# Side chains at the interface of a minibinder and an Acetobacteraceae attachment protein

The starting design is an 84-residue helical minibinder that lies against its target, an attachment protein from Acetobacteraceae, mainly through helix 4, with help from helix 2.

Target sequence: MPNQDPVLYAICDGEKARFLRYDGQQMRTIQRFGAHDRNTDAEGEVASIKEPRSDPKVQVKERFARQIAEEIDAALKANPALEGLVLAAAPHVLHDIREHLSKATSRKLIKSESKDLTNIPDPELLSHFDRPATGWQIPRS

Starting design: SPVEEKYIKKFKELVENNVPAMPNLAFEIVEKLDFETKIRVFRRIIKEARRLLEEGKLDNYKTFMLRQFIAYLKEVIEVVKEEM

Predicted structure:
């Protein structure tokens, strides 16, 4: 695949996330996640030694952030051509995701944006990031 | 050569202050220099970028960008050679 941007973009809030790639013209969603799509936690089962004073909604958001970090780790491991990672999320969510990234993934984290961009459609997302790191035009004489 | 040193200095300034603009330097080199000079300048920039990476003092962003820029310049060199 010539000229494919080697950056994974992940946008997330506490309830949903999208992974995206830049295709040379716009950002394109390649995968979607929702906190409420997991049936394992539908009954509210949590380990008995968990911290019981935590707000249940906070626990769900922390669990979702951990899930997203694991999905990022997996995506980067599965595709070594992905050499960079850009994250965008509100500060609390961003902190939780970064806390659970593997060391290998953390070394690929090139930008963090403290913004919730999850409601921005694909064609409008590009303007919310600094220039894509790649996809540079080749000068011709 | 003075021309090579001019462009190495411009490259170093971009790495320090304006990394996203590095491709603009390649456009300037292709536009302003003759064939043999632009090839020499590109090769010198690649060498300097590799030296900076080997020092290991760059943050993740600059490290990523310099690796991408090296690959990009190698492609530019091949295109320039094909056009001759």
């Amino acid at each position: 695949m010539p000229n494919q941007d080697p950056v994974l973009y992940a946008i997330c809030d506490g309830e949903k996330a999208r992974f995206l790639r830049y295709d040379g013209q716009q950002m394109r969603t390649i995968q979607r996640f929702g906190a409420h799509d997991r049936n394992t936690d539908a009954e509210g089962e949590v380990a008995s030694i968990k911290e019981p004073r935590s707000d249940p909604k906070v626990q769900v958001k922390e669990r979702f952030a951990r899930q997203i970090a694991e999905e990022i780790d997996a995506a980067l491991k599965a595709n070594p051509a992905l050499e960079g990672l850009v994250l965008a999320a509100a500060p609390h969510v961003l902190h939780d995701i970064r806390e659970h990234l593997s060391k290998a993934t953390s070394r690929k984290l090139i930008k963090s944006e403290s913004k919730d961009l999850t409601n921005i459609p694909d064609p409008e997302l590009l303007s919310h990031f600094d220039r894509p790191a790649t996809g540079w035009q080749i000068p011709r004489s | 050569s003075p021309v090579e040193e001019k462009y190495i200095k411009k490259f170093k300034e971009l790495v320090e202050n304006n990394v996203p603009a590095m491709p603009n330097l390649a456009f300037e080199i292709v536009e302003k220099l003759d064939f043999e000079t632009k090839i020499r300048v590109f090769r010198r920039i690649i060498k300097e970028a590799r030296r900076l990476l080997e020092e290991g003092k760059l943050d993740n962003y600059k490290t990523f960008m310099l690796r991408q820029f090296i690959a990009y310049l190698k492609e530019v060199i091949e295109v320039v050679k094909e056009e001759m």

Near the beginning of helix 4, binder N60 hydrogen bonds to the target backbone, while binder F64 rests on a largely nonpolar patch. Further along, binder M65, Q68, F69 and Y72 gather around target W136, and binder V76 and V79 meet target I138. Helix 2 lays P23, F27 and V30 against this same C-terminal loop of the target. Both chains have an E83, so I will always say which one I mean.

All structures and outcomes here come from a computational model, so treat them as plausible predictions that no experiment has checked.

## The beginning of helix 4

N60G removes the binder side chain that hydrogen bonds to the backbone of target S106, R107 and L109 and leans on R107. In summary, the prediction is a large setback. The model cannot place the variant reliably, so there are no new contacts to read. Glycine probably costs both the amide's hydrogen bonds and some helix stability.

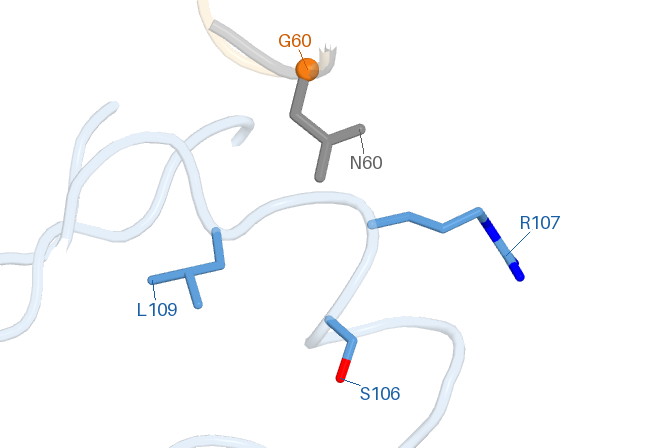
N60G is laid onto the earlier design's pose, with the old side chain gray, the new residue orange and target S106, R107 and L109 blue. Only one of the repeated predictions is pictured each time, with dashes for its possible hydrogen bonds; the discussion ignores those that don't recur across predictions.

N60H replaces the same hydrogen-bonding amide with an imidazole ring. This variant shows reduced predicted binding compared with the start. H60 touches target I110 but makes none of the backbone hydrogen bonds. Elsewhere, binder P20 packs against target R131 and binder Y61 against target D130, while binder F64 loses target P6. Histidine is polar too, but its geometry seems a poor match for this backbone.

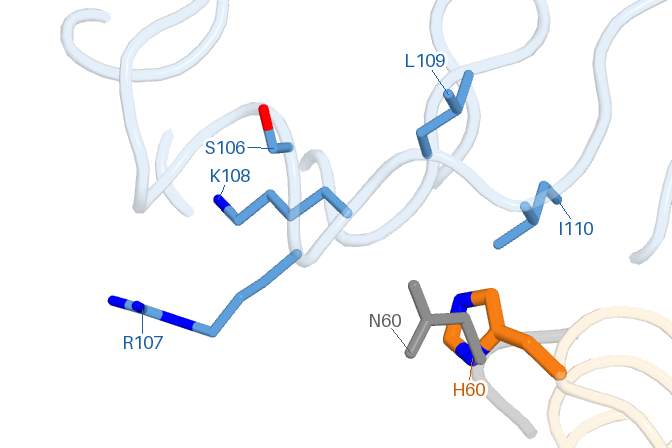
N60H is shown beside target residues S106 through I110.

F27A and F64R change two binder phenylalanines together. F27 lies against target Q137 and P139, and F64 against target P6, V7, E83, G84, I110 and A133. Swapped into the starting design, the pair severely impairs predicted binding, leaving no dependable pose. A charge in the mostly nonpolar F64 site is a plausible cause, though this variant cannot separate the two mutations.

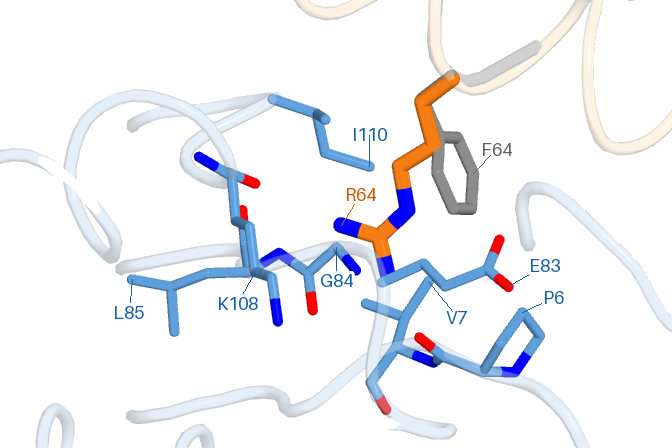
F64R is overlaid on the earlier pose among target P6, V7, E83, G84 and I110.

N60Y puts a phenol where the binder's asparagine bonds to the backbone of target S106, R107 and L109. When it is introduced, the modelled complex is far weaker. No trustworthy placement emerges, and the likely trouble is that tyrosine is too long and bulky to reproduce the amide's close fit.

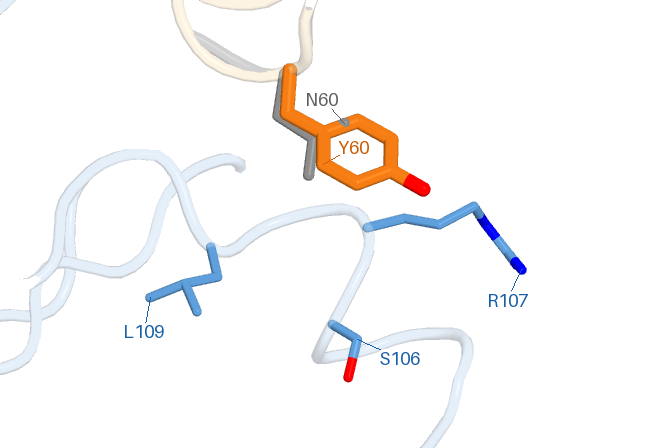
N60Y is overlaid on the earlier pose beside target S106, R107 and L109.

## Along the face of helix 4

N24P and A71K alter binder positions in helices 2 and 4, neither of which has a steady target contact. The computed verdict on the pair is an improvement. K71 forms a salt bridge with target E83, while P24 still has no regular partner. The charge pair is an appealing explanation, but proline might also help by stiffening the beginning of helix 2, and neither is tested alone. Both mutations carry forward in the best design so far.

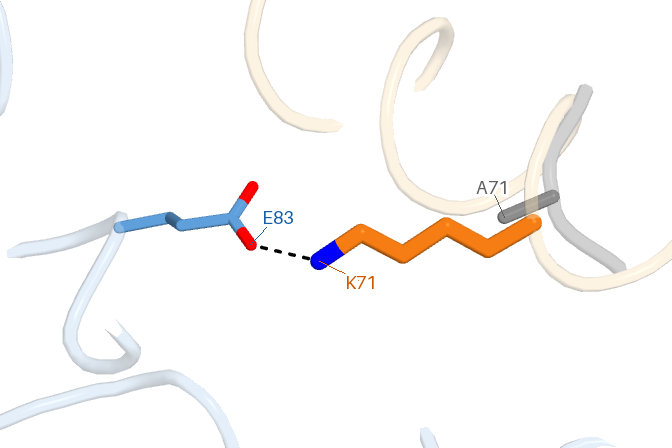
A71K is shown with target E83.

R50E reverses a charge on binder helix 3 that has no lasting target contact, and F64Y adds a hydroxyl to the ring now touching target P6, V7, E83, G84, I110, P132 and T134. The variant shows lower predicted binding than the best design so far. Y64 keeps all those neighbors except T134, and binder M65 picks up target A133. The hydroxyl may be awkward to bury, or R50E may disturb the binder's electrostatics; the contacts do not settle it.

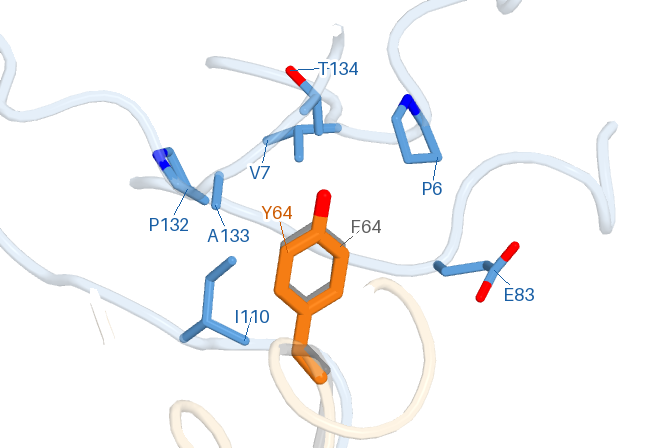
F64Y is shown among target P6, V7, E83, I110 and P132 through T134.

N60D comes paired with Y72L. Binder N60 now bonds to the backbone of target S106 and L109 and touches R107 and I110. Binder Y72 lies along target W136, Q137 and I138, hydrogen bonding to the Q137 backbone. Placed in the best design so far, these mutations sharply impair predicted binding, and the pose becomes uncertain. Aspartate lacks the amide's hydrogen bond donor and leucine lacks tyrosine's ring and hydroxyl, so either could be responsible.

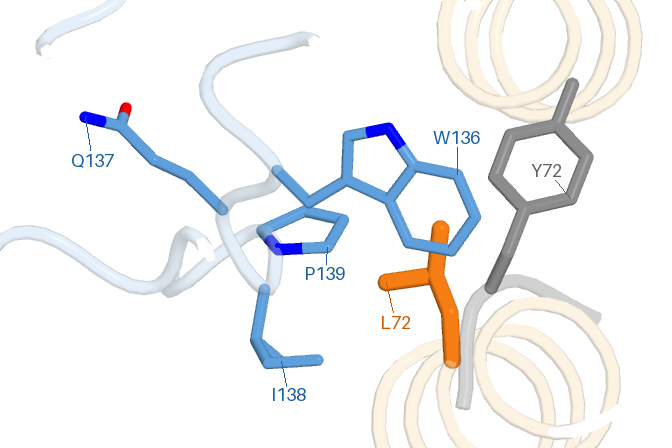
Y72L is shown with target W136, Q137, I138 and P139.

## Helix 2, the loop before it and the target's tail

F27L puts a smaller hydrophobe in place of the binder ring that touches target Q137 and P139. With it, the modelled complex is about as tight as before. L27 keeps only P139, and the salt bridge from binder E83 to target R140 disappears. Neither the ring nor that bridge appears essential, but the mutation is not carried forward.

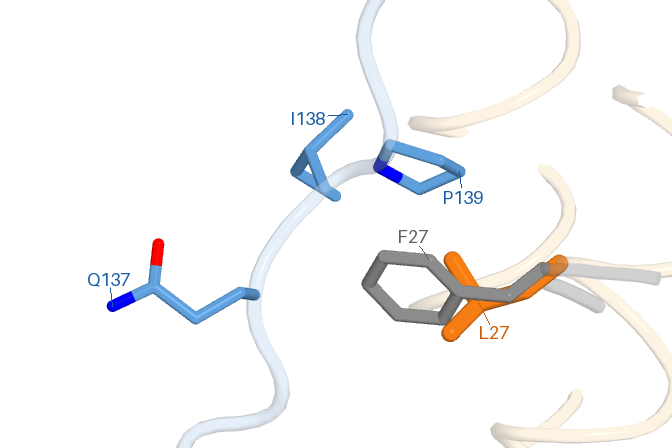
F27L is shown against target Q137, I138 and P139.

P20E changes a binder loop residue whose backbone bonds to target R131 in the starting design, but which has no steady contact in the best design so far. The prediction comes out as an improvement. E20 only grazes target K111, binder Y61 gains packing against target I110, and binder E83 loses its salt bridge to target R140. A negative charge near K111 may help, as may a more flexible loop, though such a faint contact is thin evidence. P20E is kept alongside N24P and A71K.

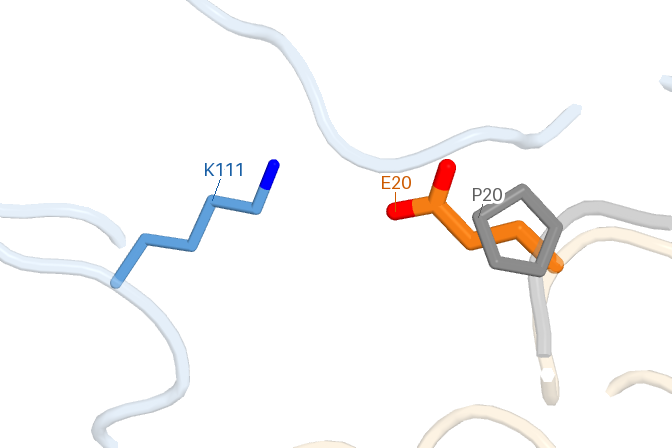
P20E is shown with target K111.

F69G strips out a binder ring that rests on target W136. The variant shows reduced binding in the model. G69 hardly reaches the tryptophan, and the surroundings rearrange: binder M22 and the M65 backbone engage W136, and binder P23 meets target G135. Meanwhile, binder F27 loses target Q137 and P139, and binder V76 loses target I138. My reading is that a gap beside W136, perhaps with a looser helix, unsettles the fit along the tail.

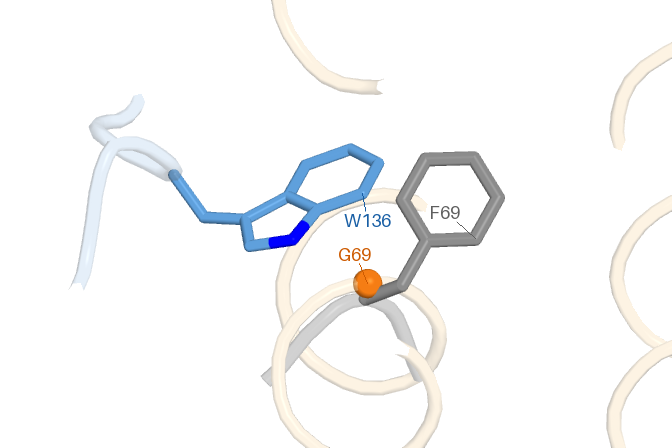
F69G is shown next to target W136.

## The two ends of the interface

Y61I and E83H act at opposite ends of helix 4. Binder Y61 touches target I110 and K111, and binder E83 hydrogen bonds to the side chain and backbone of target S141. Swapped into the best design so far, the pair leaves predicted binding essentially unaltered and is not kept. I61 retains I110, while H83 just brushes S141. Binder E20 and M65 gain contacts with target A133, and binder V79 loses target R140. Both positions seem tolerant, although gains and losses could be cancelling.

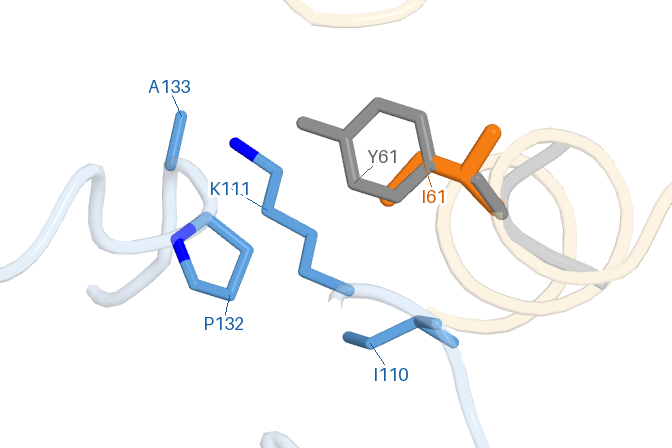
Y61I is shown with target I110, K111, P132 and A133.

F64R, now on its own, replaces the binder ring seated among target P6, V7, E83, G84, I110 and T134. When it goes in, the predicted complex is far weaker, with no reliable pose. Even with target E83 nearby, a flexible, charged side chain apparently cannot stand in for the ring's nonpolar packing. This suggests that F64R would be enough to explain the earlier result with F27A.

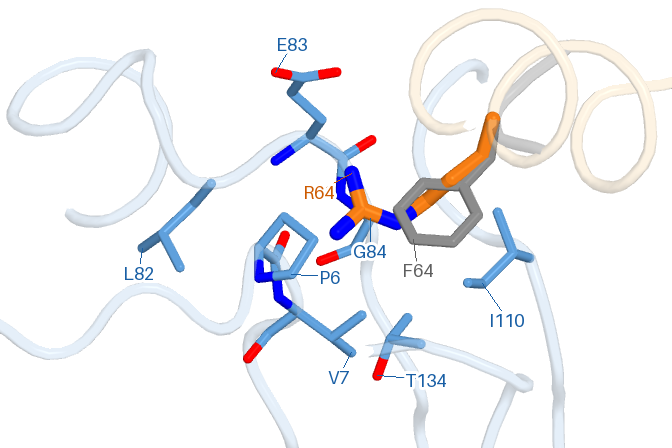
F64R is overlaid on the earlier pose among target P6, V7, E83, G84, I110 and T134.

N60W puts the largest side chain where the binder's asparagine bonds to the backbone of target S106 and L109 and touches R107 and I110. The computed result is a major setback. The model finds no convincing arrangement, which fits the idea that this site needs a compact amide and has little use for a ring.

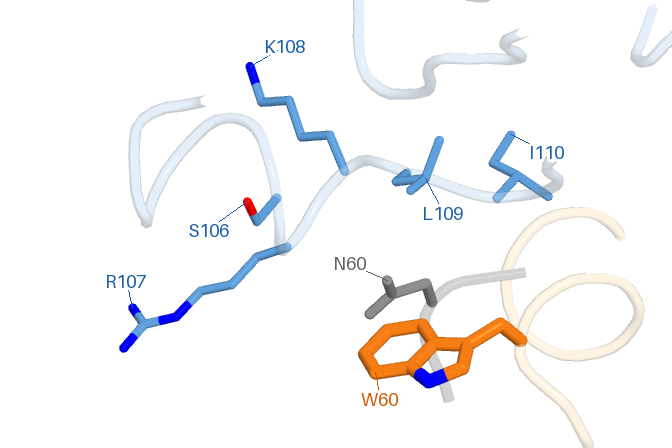
N60W is shown beside target residues S106 through I110.

N60F with Y72M removes that same amide along with the binder tyrosine that spans target W136 to I138 and bonds to the Q137 backbone. This variant shows greatly reduced predicted binding. F60 touches only target R107, and M72 lies against target W136 and P139. Both positions lose their hydrogen bonds to the target backbone, which probably matters, but the cost cannot be divided between them.

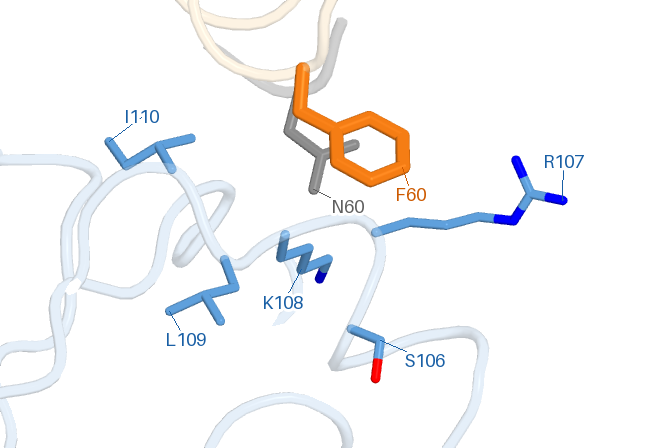
N60F is shown with target S106, R107, K108, L109 and I110.

F27T and E83Y replace the binder ring on target Q137 and P139 and the binder glutamate bonded to target S141. Added to the best design so far, they make little difference to predicted binding and are not retained. T27 has only a glancing contact with target P139, Y83 skims target R140 and S141, and binder V79 loses R140. As with earlier mutations at these positions, contacts toward the tip of the tail seem to count for little.

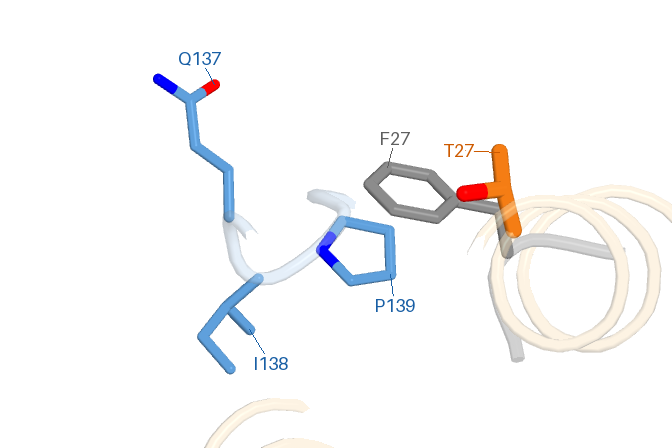
F27T is shown with target Q137, I138 and P139.

P23F enlarges a binder residue touching target W136, while F64N puts a small amide in place of the ring on target P6, V7, E83, G84, I110 and T134. When both are introduced, the modelled complex is much weaker and has no well-defined pose. Lost nonpolar packing would fit the other results at position 64, but crowding from F23 could also contribute.

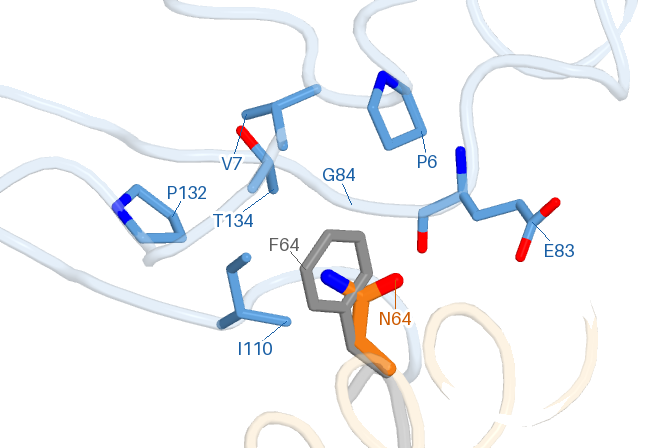
F64N is overlaid on the earlier pose among target P6, V7, E83, G84, I110, P132 and T134.

## The whole interface

The best design overall carries P20E, N24P and A71K. It is predicted to bind far better than the start, and its interface is modelled with confidence.

Final design: SPVEEKYIKKFKELVENNVEAMPPLAFEIVEKLDFETKIRVFRRIIKEARRLLEEGKLDNYKTFMLRQFIKYLKEVIEVVKEEM

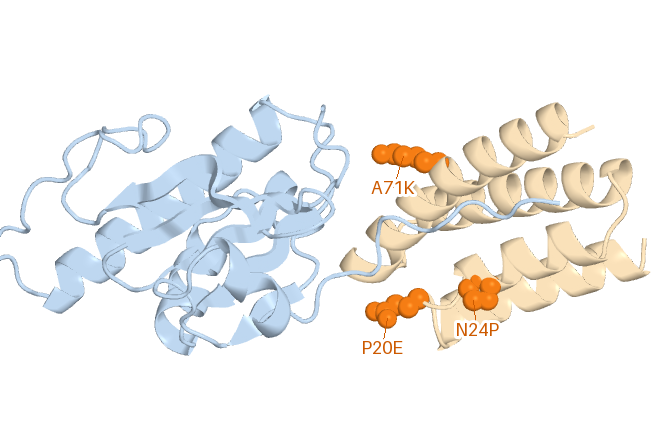
The final complex is shown with the target pale blue, the binder pale orange and the side chains that differ from the start as orange spheres.

The predictions favor a binder anchored at positions 60 and 64. Position 60 wants asparagine, whose short amide reaches the backbone of target S106 and L109. Position 64 wants phenylalanine, covering the patch around target P6, V7 and I110. Binder F69 supplies useful bulk against target W136, and Y72 is worth preserving for its packing and its bond to the target Q137 backbone, although it is only ever changed together with N60.

Around that core, the model prefers glutamate at binder position 20, near target K111, and the combination of proline at 24 with lysine at 71, the latter facing target E83. Binder positions 27, 61 and 83 look more forgiving. The predictions argue against glycine or rings at 60, arginine at 64 and glycine at 69. Aspartate at 60 and tyrosine or asparagine at 64 are also suspect, though that evidence comes only from paired mutations.